# Minibinder mutations against a bacterial MarR family transcriptional regulator

Target sequence: MADVKGGPNPLFLREEELRQAMELLFFGYRDFTAEPDQILADYGFGRAHHRVIYFVGRHPAITVSELLAILRITKQSLSRVLGQLVREGFVTQRAGLRDRRQRLLELTDKGRELETKLSERQRVRIAKAYRKAGAEAVEGFRTVLTNIIDEPDRGRFERPEPSVKSAAKTAPVKSAVRR

Starting binder sequence: ESLYKKKLTPEQRQELDDAYDNFEAKFEEHISTGKEPGDEGFDPDLYDAFWDTFDTLNAVLRKLRAQ

Modelled complex:
């Protein structure tokens, strides 16, 4: 059984390790989205609706073209999903304040409330896993996933101050100050 | 979903369906250009036509909900 050949550390490049990574991505996502999926089912919504709600909420200046590029779904699917979210009062639009010709998607109050409900349990699940894994593992996780995603999207996750070492942000001084 | 299942006359349902269909059609025309304001080759008439269908859909929804 020849799993991995010729690497600097053949243990982490064994075929079984790579297969486990594939399964971790699947099981992690499956369980990560299970509760939001159940909440969305009450509205007749699916994962595409969740993703639109999420990215519109995260990027108040997002255009419909940028949203399509992120989601990589068909134009027909996005028009249907967006139309349903507008119809049900979760998404609307406004004109840009500085550029009146630009139309920006935004969540309504109802949409922000739903987005918060959907994301709250996901954030708690991630935070719990991060606490158990520790900062070094979290950094490793970011590095691995960044190298898995397509290169044009990697810039979305670049750190804004690469010359500033994480020592200033991870220094224990603040934890000693508080109370 | 909620308006489709409730208290719409056949005429009101048709009005909502037409607004929704027009929105979908114009969305697909606009998104197929791949252009937004500021891009070379941006078509402002097509962009405005799409957003007019968006505004019409919202106006129809607002009207039907107020009853």
């Amino acid at each position: 059984m020849a799993d991995v050949k010729g690497g600097p550390n053949p243990l982490f490049l064994r075929e079984e390790e790579l297969r486990q990574a594939m399964e971790l991505l699947f099981f992690g996502y499956r369980d990560f989205t299970a509760e939001p999926d159940q909440i969305l089912a009450d509205y007749g919504f699916g994962r595409a609706h969740h993703r639109v709600i999420y990215f519109v909420g995260r990027h108040p200046a997002i255009t419909v073209s940028e949203l399509l590029a992120i989601l990589r779904i068909t134009k027909q699917s996005l028009s249907r999903v967006l139309g349903q979210l507008v119809r049900e009062g979760f998404v609307t639009q406004r004109a840009g304040l500085r550029d009146r010709r630009q139309r920006l998607l935004e969540l309504t109050d109802k949409g922000r409330e739903l987005e918060t409900k959907l994301s709250e349990r996901q954030r708690v699940r991630i935070a719990k896993a991060y606490r158990k894994a520790g900062a070094e593992a979290v950094e490793g996780f970011r590095t691995v996933l960044t190298n898995i995603i397509d290169e044009p999207d990697r810039g979305r996750f670049e750190r804004p101050e690469p010359s500033v070492k994480s020592a200033a942000k991870t220094a224990p001084v603040k934890s000693a100050v508080r109370r | 979903e909620s308006l489709y299942k409730k208290k719409l006359t056949p005429e009101q349902r048709q009005e909502l369906d037409d607004a929704y269909d027009n929105f979908e059609a114009k969305f697909e025309e606009h998104i197929s250009t791949g252009k937004e304001p500021g891009d070379e080759g941006f078509d402002p008439d097509l962009y405005d036509a799409f957003w007019d269908t968006f505004d019409t859909l919202n106006a129809v929804l607002r009207k039907l909900r107020a009853q």

All structures and binding effects here are computed estimates that only experiments could confirm.

## 1. Tyr20 to Phe

Tyr20, in the binder's first helix, rests against target Gly83 and hydrogen-bonds to the backbone of target Arg80. With Phe here, is predicted binding tighter, looser or the same?

Tighter, and this candidate becomes the baseline, the design that receives the next mutation. Phe20 lies against target Gly83 and Gln84. Its hydrogen bond disappears with the hydroxyl, and binder Ser2 loses a backbone hydrogen bond to target Glu88. The ring's fit seems to matter more than either bond.

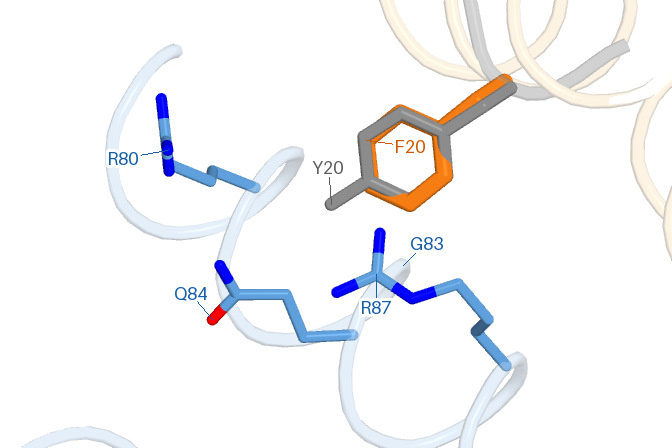
Tyr20 to Phe, with the old side chain gray, the new one orange, and target Arg80, Gly83, Gln84 and Arg87 blue. These views use one predicted model apiece and draw its polar contacts as dashes; only those that persist from model to model count as bonds in the text.

## 2. Phe54 to Leu

Phe54, in the binder's second helix, contacts target Val86, Thr92 and Gln93. Should we expect Leu to boost binding?

No, a steep decline is predicted, and Phe54 stays. The candidate has no reliable modelled position on the target. Leu is also hydrophobic, so this patch probably needs the ring's breadth and flatness.

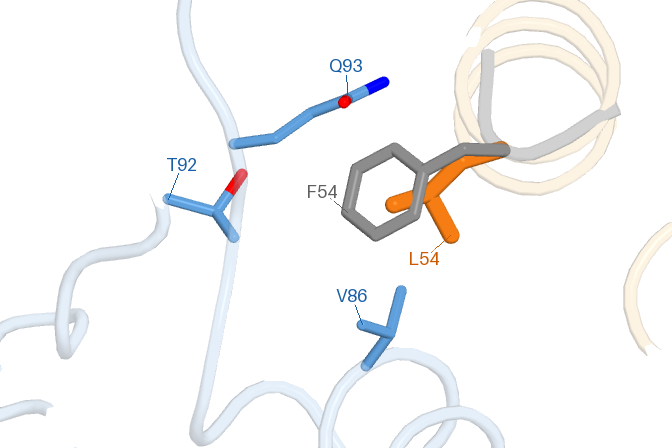
Phe54 to Leu beside target Val86, Thr92 and Gln93.

## 3. Phe27 to Gln

From the binder's first helix, Phe27 nestles against target Val64, Leu78, Ser79 and Leu82. Would Gln hold the target more firmly than the baseline does?

No, it is predicted to hold far less firmly, so Phe27 remains. No dependable bound arrangement emerges. A polar amide among mostly nonpolar side chains would give up water with few hydrogen bonds in return, while filling less space.

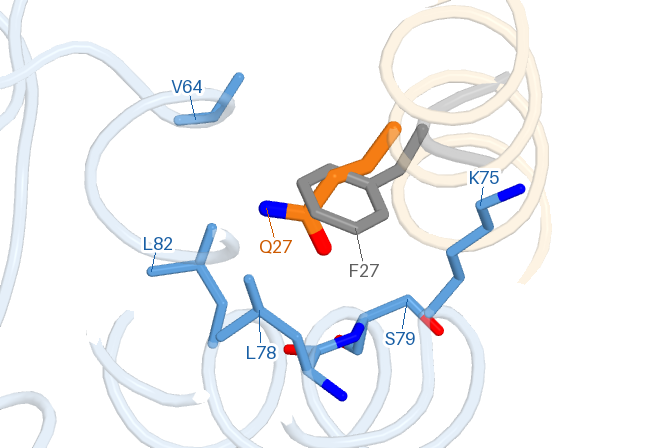
Phe27 to Gln, overlaid on the baseline pose, with target Val64, Leu78, Ser79 and Leu82.

## 4. Trp51 to Thr

Trp51, in the binder's second helix, touches target Val64, Gln93 and Arg103. Is Thr likely to harm binding?

Yes, the predicted harm is large, and Trp51 is kept. The binder's placement becomes uncertain. A short, branched Thr presumably cannot span the surface covered by the indole, and it is also less suited to a helix.

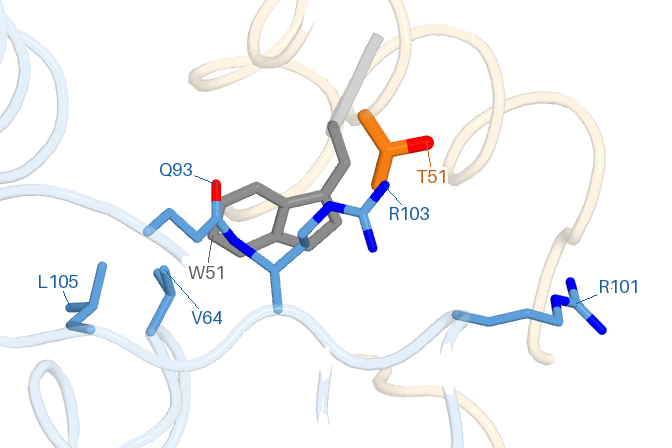
Trp51 to Thr among target Val64, Gln93, Arg103 and Leu105.

## 5. Lys35 to Asn

Lys35, in the loop between the binder's helices, only grazes target Ser65. Does Asn leave binding intact?

Yes, predicted binding is essentially untouched, and the baseline keeps Lys. Asn35 brushes Ser65 just as lightly, while binder Ile31 loses its contact with that target residue. Position 35 seems too peripheral for this swap to matter.

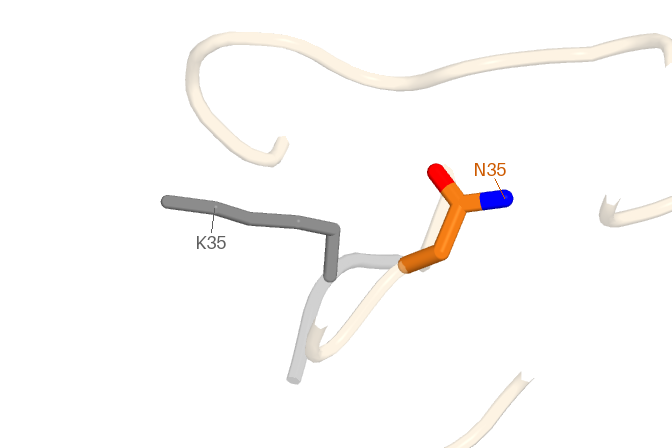
Lys35 to Asn, with no target residue near enough to show.

## 6. Pro37 to Gly

Pro37, in the same binder loop, leans on target Gln102. What is the verdict on Gly: tighter, looser or unchanged?

Much looser, by prediction, so Pro37 stays. The complex cannot be modelled with confidence. Proline restricts the backbone whereas glycine frees it, so the mutation may unsettle the loop as well as remove a contact surface.

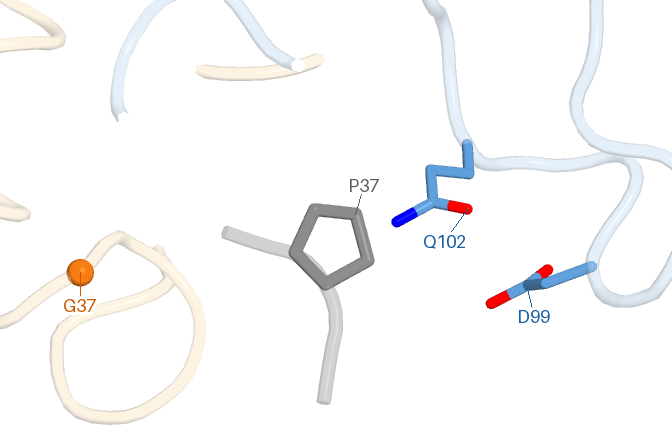
Pro37 to Gly, overlaid on the baseline pose, near target Asp99 and Gln102.

## 7. Ile31 to Phe

Ile31, late in the binder's first helix, meets target Val64, Ser65, Leu68 and Lys75. Should Phe be expected to strengthen binding?

Yes, a boost is predicted, and Phe31 joins the baseline. The ring itself touches only target Val64 and Lys75, but binder Trp51 and Phe54 now reach target Leu105. Binder Asp55 trades a salt bridge with target Arg103 for a hydrogen bond to target Gln93, and binder Glu36 loses contact with target Thr63 and the Ser65 backbone. The benefit may come from a resettling of the wider interface.

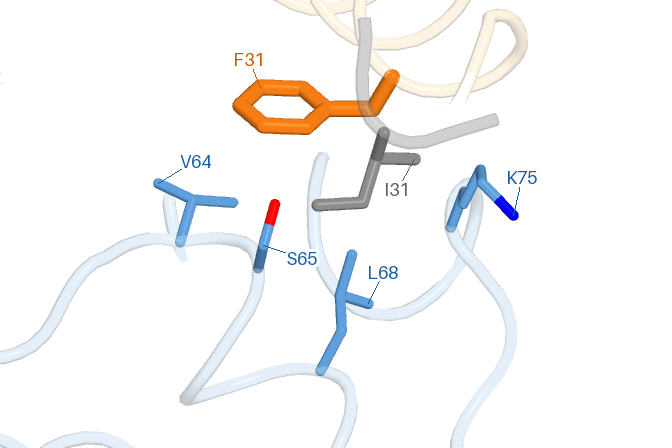
Ile31 to Phe beside target Val64, Ser65, Leu68 and Lys75.

## 8. Asn58 to Ala

Asn58, in the binder's second helix, hydrogen-bonds to the backbone of target Val86. Does Ala leave the target more firmly bound?

Yes, far more firmly in the prediction, and the mutation is carried forward. Ala58 scarcely reaches target Val86, and binder Ser2 loses its hydrogen bond to target Glu88, so the contacts do not explain the gain. Ala may stabilize the helix or avoid the cost of partly burying an amide.

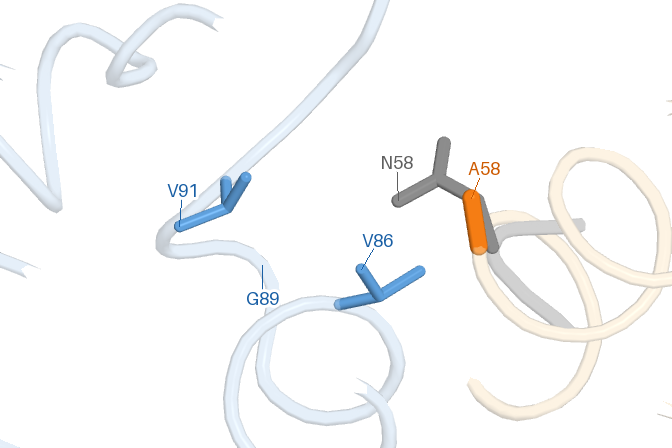
Asn58 to Ala near target Val86, Gly89 and Val91.

## 9. Phe23 to Tyr

Phe23, in the binder's first helix, lies along target Ser79, Leu82 and Gly83. Is Tyr likely to be harmful?

No, it is predicted to be neutral, and Phe23 remains. Tyr23 contacts target Ser79 and Gly83 and hydrogen-bonds to their backbones, but no longer touches Leu82. Binder Glu24 also loses its packing against target Ser79. The polar gains plausibly offset the lost packing.

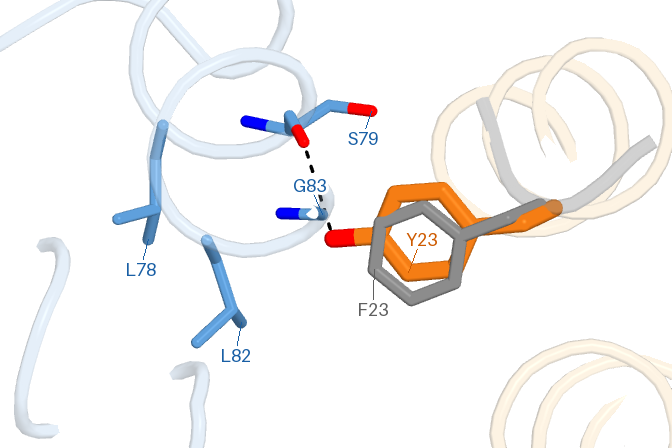
Phe23 to Tyr beside target Leu78, Ser79, Leu82 and Gly83.

## 10. Glu24 to Phe

Glu24, in the binder's first helix, touches target Ser79 and forms a salt bridge with target Arg80. Does binding survive the mutation to Phe unharmed?

No, predicted binding is badly impaired, and Glu24 is retained. Phe24 contacts both residues but cannot pair with the arginine's charge, a likely cause of the decline. Binder Phe20 also loses target Arg80, and binder Tyr47 its hydrogen bond to the target Arg101 backbone, although binder Ser2 regains its bond to target Glu88.

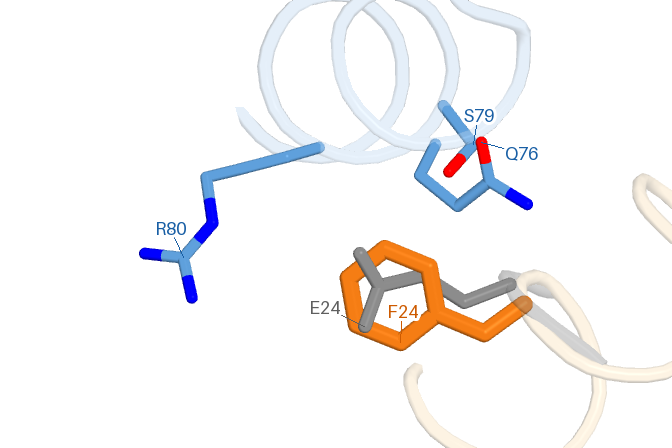
Glu24 to Phe near target Gln76, Ser79 and Arg80.

## 11. Glu36 to Trp

Glu36, in the binder's connecting loop, hydrogen-bonds to target Ser65. Does Trp make binding tighter, looser or no different?

Far looser, the prediction says, so Glu36 stays. There is no trustworthy complex to inspect. Trp cannot accept a hydrogen bond as a carboxylate does, and its bulk may crowd the loop.

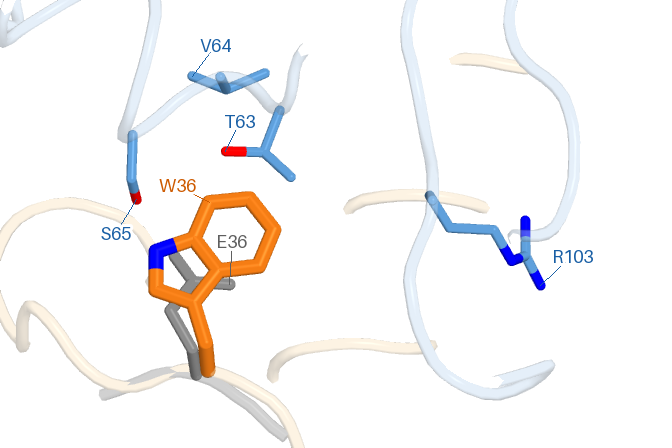
Glu36 to Trp, overlaid on the baseline pose, with target Thr63, Val64, Ser65 and Arg103.

## 12. Leu61 to Gly

Leu61, late in the binder's second helix, sits against target Arg87. Should we expect a boost from Gly?

Yes, predicted binding improves, and Gly61 enters the baseline. It hardly touches target Arg87, but binder Leu3 now does, and binder Ser2 gains contact with target Tyr43 and a hydrogen bond to target Glu88. Glycine usually destabilizes helices, but here the freed space may let the binder's N-terminus settle onto the target.

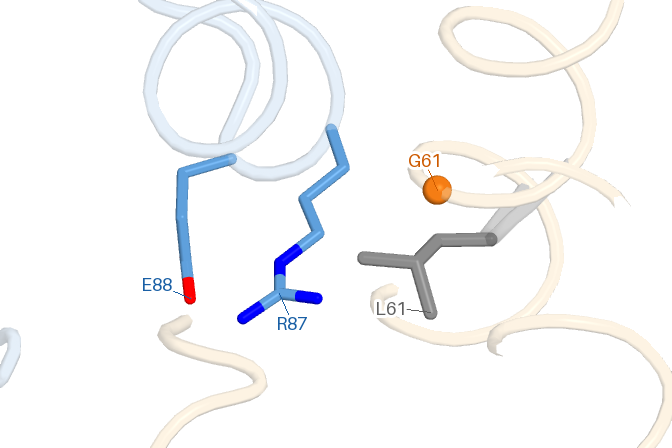
Leu61 to Gly near target Arg87 and Glu88.

## 13. Tyr47 to Trp

Tyr47, in the binder's second helix, lies against target Arg103 and hydrogen-bonds to its backbone. Would Trp grip the target more firmly than the baseline does?

No, about as firmly by prediction, and Tyr47 is kept. Trp47 still rests on target Arg103 but hydrogen-bonds to the backbone of target Arg101 instead. Both side chains offer a ring and a hydrogen-bond donor, which may make them interchangeable here.

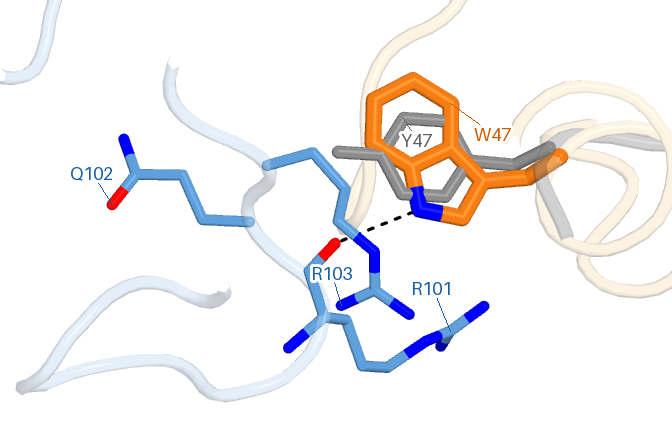
Tyr47 to Trp beside target Arg101, Gln102 and Arg103.

## 14. Glu28 to Thr

Glu28, in the binder's first helix, makes only glancing contact with target Lys75 and Gln76. Is Thr likely to hurt binding?

No, the computed effect is neutral, and the baseline stands. Thr28 has no consistent target contact, while binder Glu24 gains a hydrogen bond to target Ser79. Neither side chain at position 28 appears to contribute much.

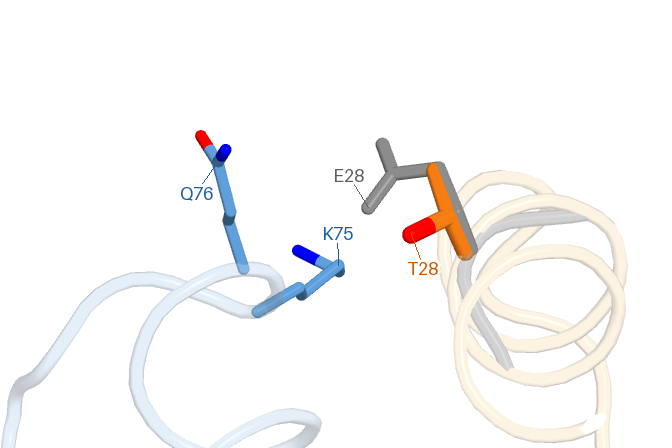
Glu28 to Thr near target Lys75 and Gln76.

## 15. Arg65 to Lys

Arg65, near the end of the binder's second helix, hydrogen-bonds to the target Arg87 backbone, touches target Glu88 and lies near the like-charged target Lys110. Does Lys preserve binding?

Yes, predicted binding is about the same, and Arg65 stays. Lys65 engages target Glu88 through packing, a salt bridge and a hydrogen bond to its backbone, and binder Lys5 gains a salt bridge with target Asp42. Water may compete with these charge pairs, leaving little net benefit.

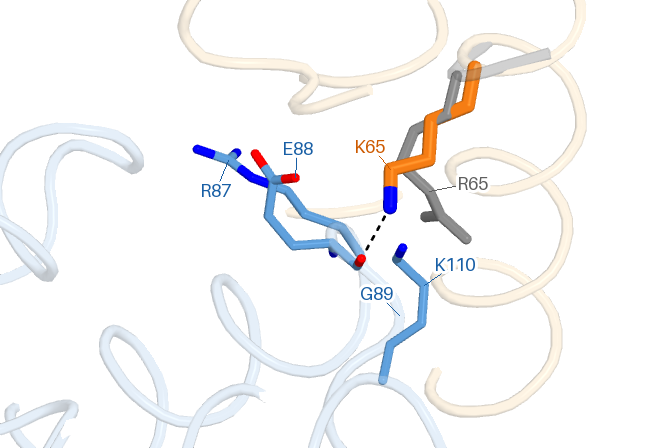
Arg65 to Lys near target Arg87, Glu88, Gly89 and Lys110.

## The best design and what the target wants

The best design carries Tyr20 to Phe, Ile31 to Phe, Asn58 to Ala and Leu61 to Gly. It is predicted to bind far better than the start, with a confidently modelled interface.

Final binder sequence: ESLYKKKLTPEQRQELDDAFDNFEAKFEEHFSTGKEPGDEGFDPDLYDAFWDTFDTLAAVGRKLRAQ

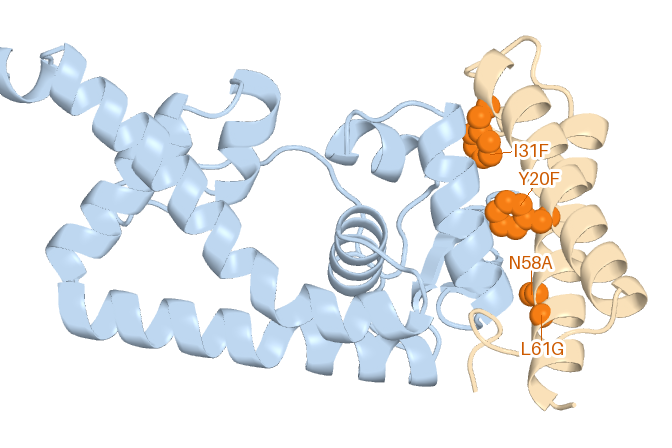
The final complex, with the target pale blue, the binder pale orange and side chains that differ from the start as orange spheres.

The predictions favor an aromatic binding face. Binder Phe27 and Phe31 cover the region around target Val64 and Lys75, while binder Trp51 and Phe54 meet target Gln93 and Leu105. Binder Phe20 and Phe23 lie over target Gly83, whose lack of a side chain leaves room for rings. Phe is preferred to Tyr at 20, whereas position 23 accepts either, and position 47 takes Tyr or Trp.

Around this core, the predictions favor binder Glu24 opposite target Arg80, binder Glu36 opposite target Ser65, and Pro at 37. Small residues do better at binder positions 58 and 61, facing target Val86 and Arg87, while the swaps tried at 28, 35 and 65 matter little. The predictions argue against smaller, nonaromatic residues at 27, 51 and 54, bulky rings in place of the glutamates at 24 and 36, and a flexible glycine at 37.